Substitutions in a minibinder against a putative cytoplasm protein

The target is a putative cytoplasm protein from Dikarya.

Target sequence: MAEPFDANTAGNAEEIEMQFAVKTVEHLEAYEKILQTIPPKLIKFTPIDDELYNNLLDEFPEFKFEENLRELNEDEMKSAKGKERWRRFIMPYEKRVTDYNFGTLIRRRSDELYTQDNSILITRVQFFAIEIARNRAGLNEAVYLAAQAKKA

Starting binder: QRFRFEAPPGLSRRETLLLWLAAQARAMREADPDYEEVRRRTPGSIDERLRKLSGYRMIKFHLE

The predicted pose of the binder on its target:
Amino acid sequence: MAEPFDANTAGNAEEIEMQFAVKTVEHLEAYEKILQTIPPKLIKFTPIDDELYNNLLDEFPEFKFEENLRELNEDEMKSAKGKERWRRFIMPYEKRVTDYNFGTLIRRRSDELYTQDNSILITRVQFFAIEIARNRAGLNEAVYLAAQAKKA
Amino acid sequence: QRFRFEAPPGLSRRETLLLWLAAQARAMREADPDYEEVRRRTPGSIDERLRKLSGYRMIKFHLE
Repeated sequence: MAEPFDANTAGNAEEIEMQFAVKTVEHLEAYEKILQTIPPKLIKFTPIDDELYNNLLDEFPEFKFEENLRELNEDEMKSAKGKERWRRFIMPYEKRVTDYNFGTLIRRRSDELYTQDNSILITRVQFFAIEIARNRAGLNEAVYLAAQAKKA
Repeated sequence: QRFRFEAPPGLSRRETLLLWLAAQARAMREADPDYEEVRRRTPGSIDERLRKLSGYRMIKFHLE
């Protein structure tokens, strides 16, 4: 029995892949604009930002050292051990954070903008937790201040 | 786990990110053994069903 239109089904998958890319780029462009126009310490992400922050530092005490937040170690995050630690961190949020495990981009270095070389694909909960911690540590101020300087 | 991608020359930042993300999504889909079975079972409605899966889910593949 022949399967009609396998090429059509493949084309539909490519459309969904591009839709993901477009939505992801739209999100990073919006977030980048927010970082450049609003003092980062004023940015709120969820009703449970305090819980996300406290749990991040409990499960990842290395993030108490600012340099580990300033530049993320993608290889460690994507290692077998890193993936297991992050899965344990995000799974409790399945019913509490909308789209908790959807893919989005985080900047590798907090003092640079989104580029291919400075972008890591992670889950939405990871993005919230890390960016909350970066904002509270003042690490995202570099992007804000650079944008304000160009406006002057 | 790291994905490598080489963008064509002359693209803007936005265009480069779009192509890179689409290539990453394709790599994730091709690594997901359940996708081909779902596609095969629902060929007439795949477009609508995949869109209702909220873009592209990094479901359990993951963080393993």

All structures and binding effects here are computed rather than measured.

The first variant makes A22N and R40Y in the binder. A22 only grazes target E17, M18 and A21, and R40 has no steady contact. Predicted affinity is sharply down, and the starting design remains the template, the best design so far. The variant cannot be placed reliably on the target, so contacts offer no explanation.

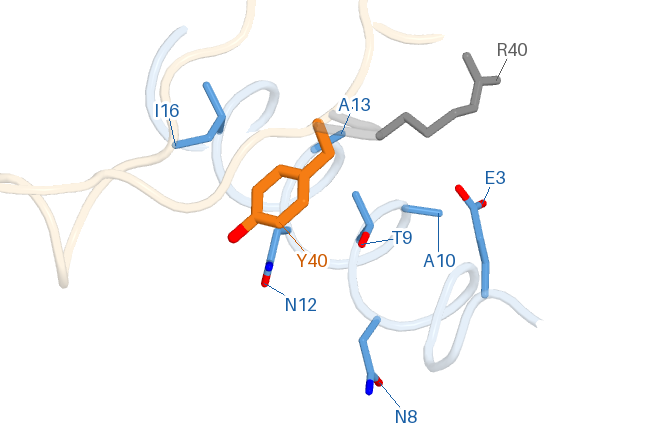
R40Y near target T9, A13 and I16, with the variant laid onto the template's pose (old side chain gray, new orange, target blue). Dashes in these pictures mark polar contacts in a single prediction; the text follows the consensus of the predictions, so the two can differ.

Next come W20L and L21I in helix 1. W20 lies against target L105, Q116 and S119, and L21 against target F20, A21, T24 and L105. When both enter the template, modelled binding is greatly weakened. No reliable pose emerges. A smaller residue beside a beta-branched one may spoil the helix's fit.

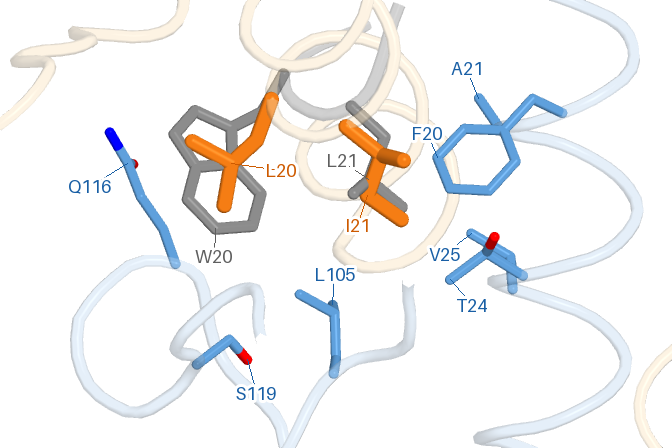
W20L and L21I with target F20, T24, L105 and Q116.

A25F and S54N change an alanine touching target E17 and F20 and a serine touching target F102. The pair is expected to raise affinity and joins the template. F25 additionally reaches target L121, while N54 adds packing against target F20 and a hydrogen bond to the G103 backbone. Fuller packing around target F20 plausibly helps, though neither substitution is tested alone.

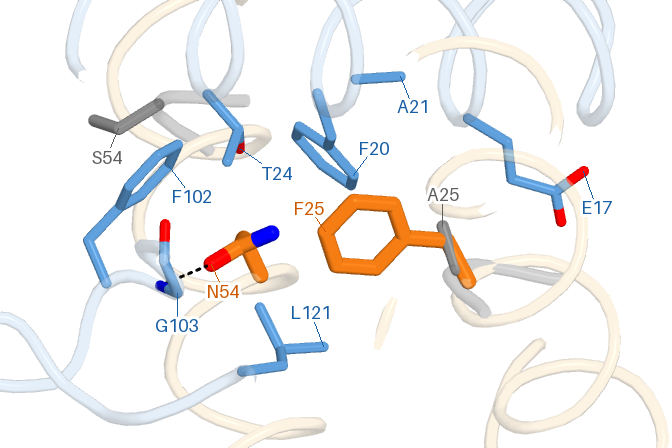
A25F and S54N with target F20, F102, G103 and L121.

L18E and H62F replace a leucine resting on target M18, A21, V22 and V25 and a histidine hydrogen-bonded to target K78. Predicted affinity is about flat, so the template stays. E18 keeps all those partners except M18, and F62 trades the hydrogen bond for contact with target L121. Gains and losses may cancel.

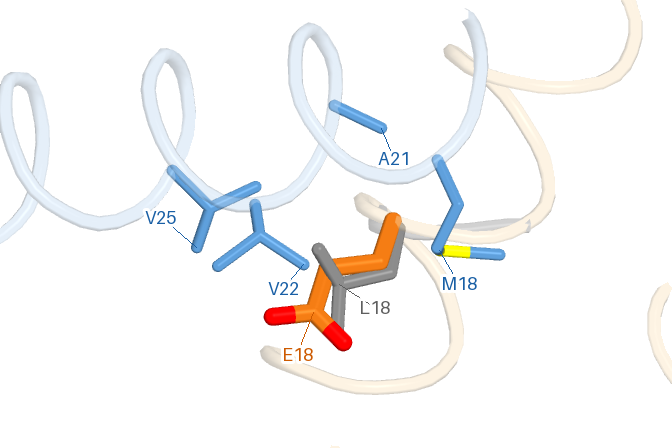
L18E with target M18, A21, V22 and V25.

R13F and L63P follow. R13 forms a salt bridge with target E32 and a hydrogen bond to the Y114 backbone. L63, in the binder's tail, sits against target W86, R87 and I90, with a backbone hydrogen bond to R87. With these substitutions, computed binding weakens. F13 packs against target Y114, T115 and Q116 without the polar bonds, and P63 loses the leucine's partners. Either loss could be responsible.

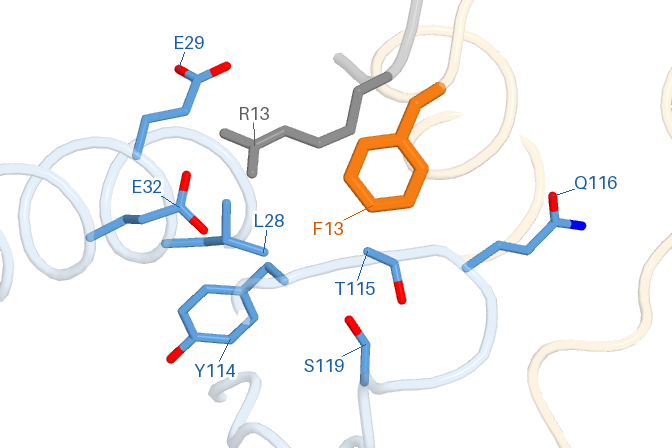
R13F with target E32, Y114, T115 and Q116.

In R2A with R51K, the old R2 touches target E74 and pairs with D75, near the like-charged R108, while R51 pairs with target D99 and touches F102. The substitutions are expected to lower affinity. A2 has no steady contact, and K51 keeps the salt bridge but loses target F102, suggesting that at least one arginine contributes.

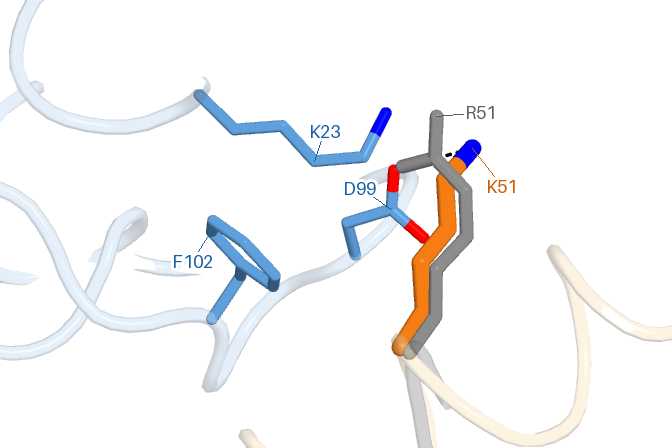
R51K with target K23, D99 and F102.

N54D and H62R alter the helix 3 residues that hydrogen-bond to target G103 and K78. Predicted affinity is far down. The binder shifts, neither new residue holds a contact, and R51 loses its salt bridge to target D99. Aspartate lacks asparagine's side-chain donor and adds charge beside aromatic rings, which may be part of the cost.

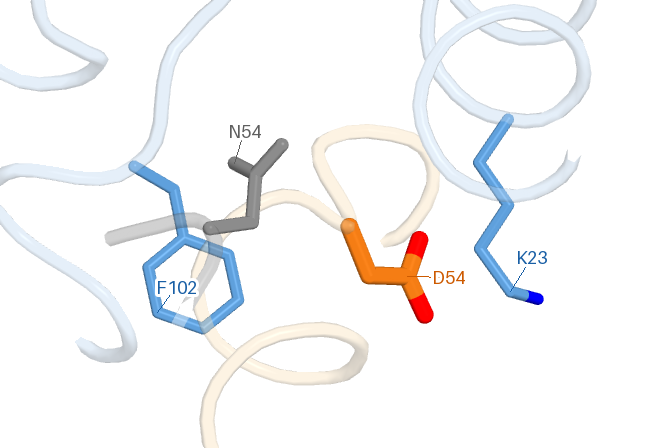
N54D near target K23 and F102, with the old binder laid onto the new pose.

R13L and N54V replace the arginine bonded to target E32 and Y114 and the asparagine bonded to target G103. When they enter the template, modelled binding weakens. L13 touches only target T115, and V54 keeps target F20 and F102 without the hydrogen bond. Lost polar bonding at one or both positions is the likely cause.

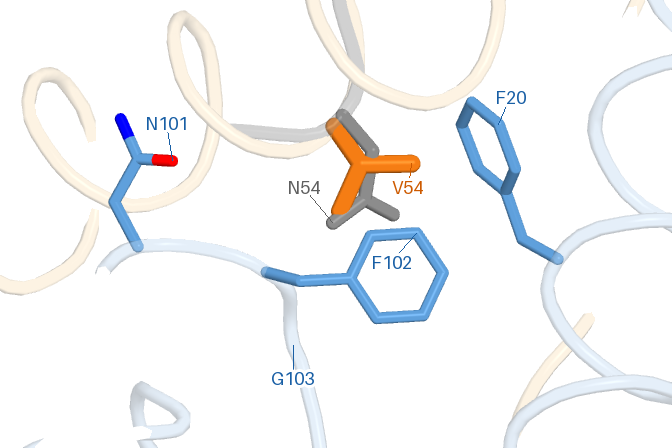
N54V with target F20, F102 and G103.

R26T comes with L63F. R26 pairs with target E14 and touches E17, and L63 occupies the target's W86, R87 and I90 patch. This variant is expected to lower affinity. T26 loses the salt bridge. F63 additionally reaches target K83 and T123, but neighboring H62 and E64 lose hydrogen bonds, so the ring may unsettle the tail.

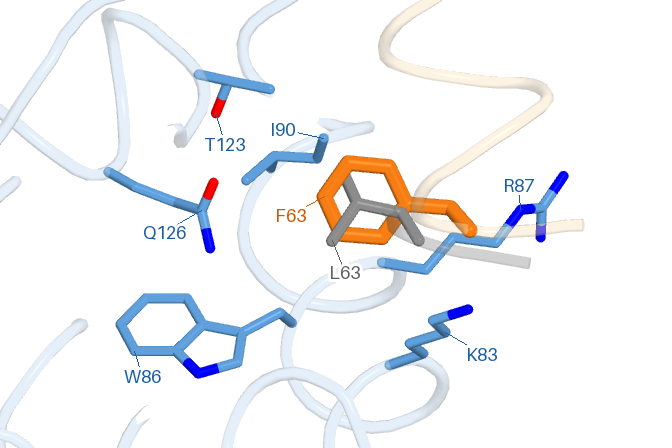
L63F with target K83, W86, R87, I90 and T123.

T16V and R39F change a threonine against target Q116 and a helix 2 arginine that just brushes target T9. Predicted affinity is up, and both are carried forward. V16 hardly touches the target and F39 has no steady contact, so the benefit may be indirect. Elsewhere, W20 gains a hydrogen bond to target Q116, F25 reaches target A21 and I59 reaches target I90, though other contacts disappear.

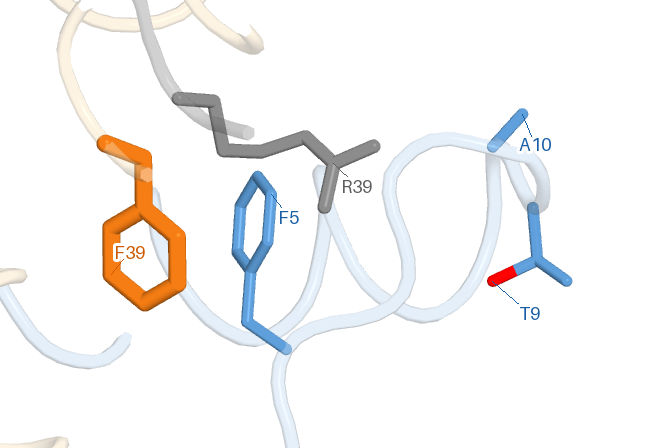
R39F with target F5, T9 and A10.

W20F and H62F replace the tryptophan on target L105, Q116 and S119 and the histidine bonded to target K78. With both in the template, computed binding is greatly weakened. Binder F20 retains only packing against target Q116, while F62 touches target K78 and L121. Losing hydrogen bonds at both sites may matter, since H62F was tolerated alongside L18E.

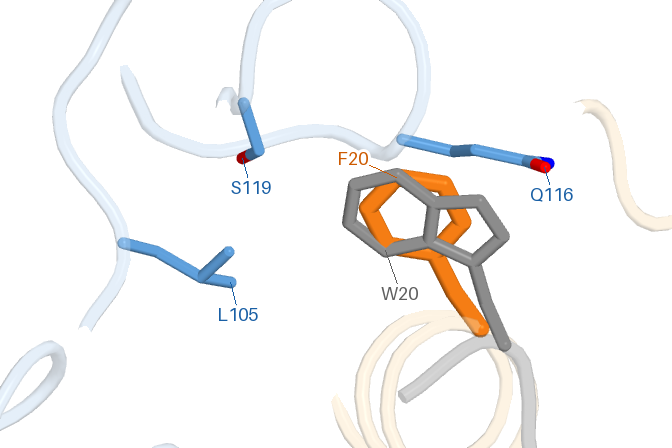
W20F with target L105, Q116 and S119.

Q24M and L63R change a glutamine on target L121 and the leucine on target R87 and I90. They are expected to lower affinity substantially. M24 keeps its contact, but R63 sits near the positive target R87, the pose moves, and H62 and E64 lose their hydrogen bonds. Charge repulsion is a reasonable inference.

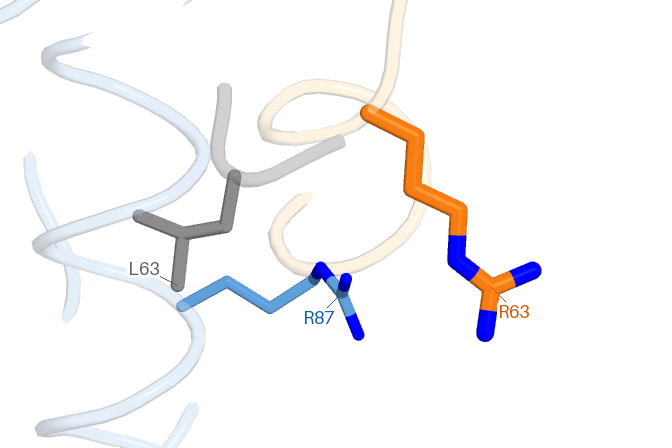
L63R near target R87, with the old binder laid onto the new pose.

W20Q and Y35M replace the tryptophan spanning target L105, Q116 and S119 and a helix 2 tyrosine with no steady contact. Predicted affinity is down. Q20 preserves the hydrogen bond to target Q116 but loses the packing, and M35 finds no partner. The bond alone may not make up for the missing ring.

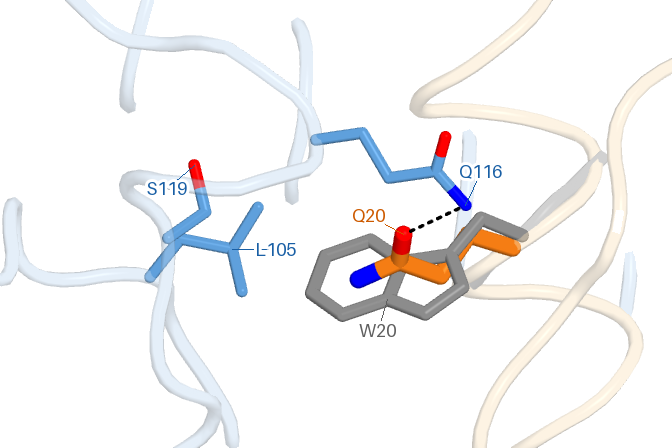
W20Q with target L105, Q116 and S119.

W20F now appears with R57L. W20 has those same partners, and R57, in helix 3, has no steady contact in this template. When the pair is introduced, modelled binding improves, and both are kept. Binder F20 again touches only target Q116, and L57 has no steady partner. Elsewhere, R26 gains a salt bridge to target E17, M58 reaches target T123 and F61 makes a backbone hydrogen bond to target K83. The effect of W20F appears to depend on its companion, in a way the contacts do not clearly explain.

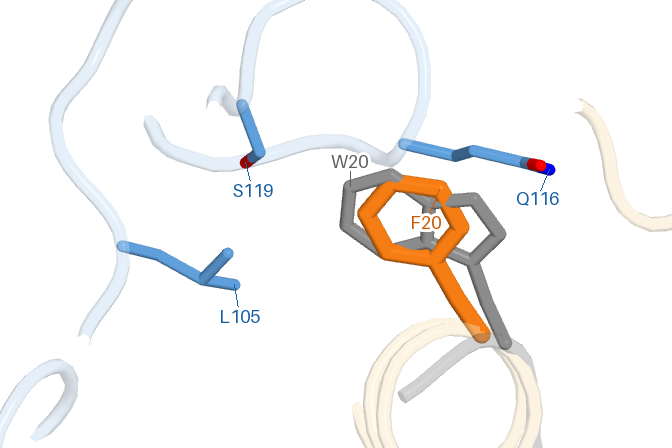
W20F beside target L105, Q116 and S119.

L17Y and R40M change a leucine against target L28 and T115 and an arginine without steady contacts. The pair is expected to lower affinity greatly. Y17 adds packing and hydrogen-bonds to target T115 and S119, and M40 stays unengaged. However, binder F20 loses target Q116 and R4 loses its salt bridge to target D117. The bulkier tyrosine may make its contacts at the expense of others.

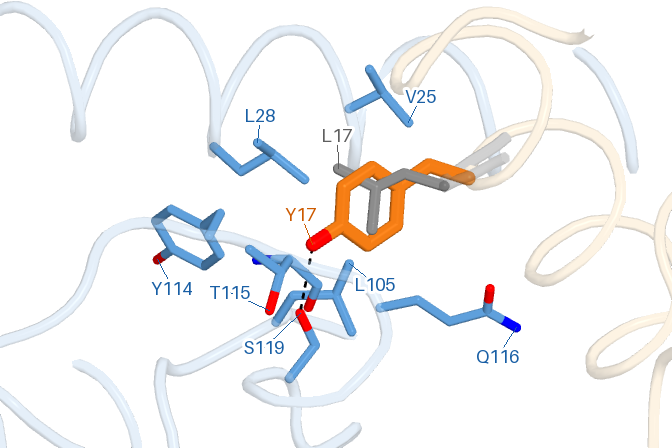
L17Y with target L28, L105, T115 and S119.

N54V and I59V replace the asparagine on target F20, F102 and G103 and an isoleucine on target N101. Predicted affinity is roughly flat, and the template stays. V54 keeps the aromatic packing without the hydrogen bond, and V59 adds target M91. That bond thus seems dispensable or replaceable, which hints that R13L drove the loss when paired with N54V.

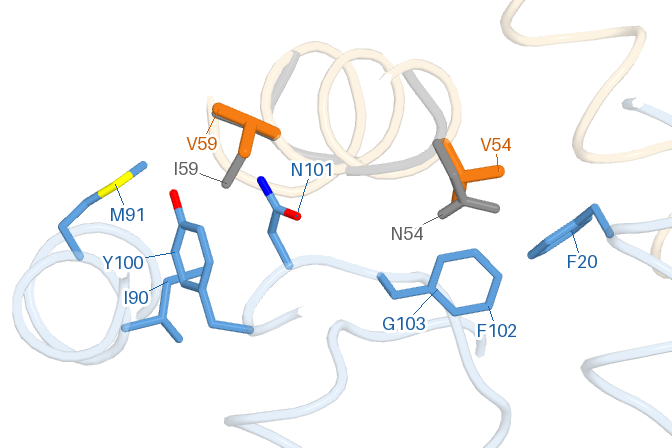
N54V and I59V with target F20, M91, N101 and F102.

L18Q and F25Y change the leucine on target M18, A21, V22 and V25 and the phenylalanine on target E17 and F20. With both introduced, computed binding is essentially unchanged, and neither is kept. Q18 retains target V22 and V25, and Y25 keeps the phenylalanine's partners, which apparently suffices.

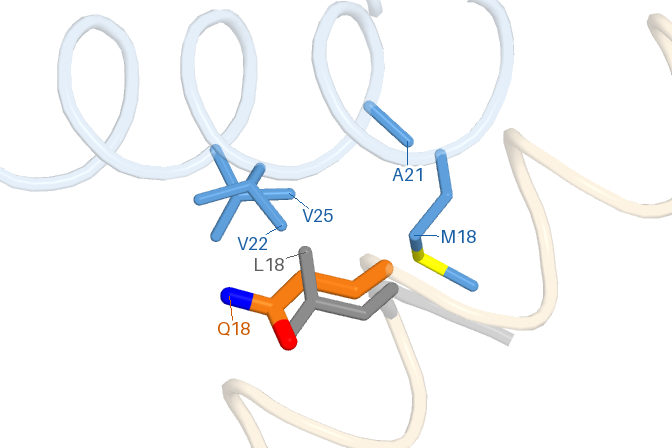
L18Q with target M18, A21, V22 and V25.

The best design carries T16V, W20F, A25F, R39F, S54N and R57L. It is predicted to bind far better than the start, with a confidently modelled interface.

Final binder: QRFRFEAPPGLSRREVLLLFLAAQFRAMREADPDYEEVFRRTPGSIDERLRKLNGYLMIKFHLE

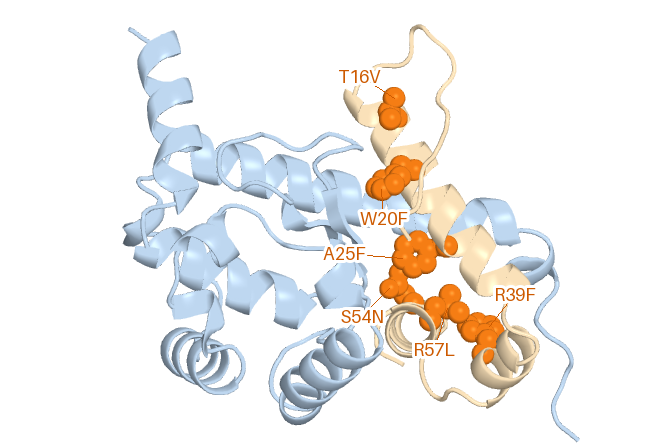
The final complex, with the target pale blue, the binder pale orange and the substituted side chains as orange spheres.

The predictions favor a hydrophobic face on binder helix 1, with leucines at 17 and 21 against the target surface around T24, L28 and L105, and aromatic rings at 20 and 25. Position 18 tolerates glutamate or glutamine. Around that face, binder arginines 13, 14, 26 and 29 pair with target E32, E29, E14 and E17.

In helix 3 and the tail, they favor R51 against target D99, a compact neutral residue at 54 against target F20 and F102, M58 against target L121, and leucine at 63 on the target's W86, R87 and I90 patch.

They disfavor variants that remove the salt-bridging arginines at 2, 13 or 26, or that place tyrosine at 17, leucine or glutamine at 20, aspartate at 54, or proline, phenylalanine or arginine at 63. Every substitution came paired with another, so each of these preferences remains an inference.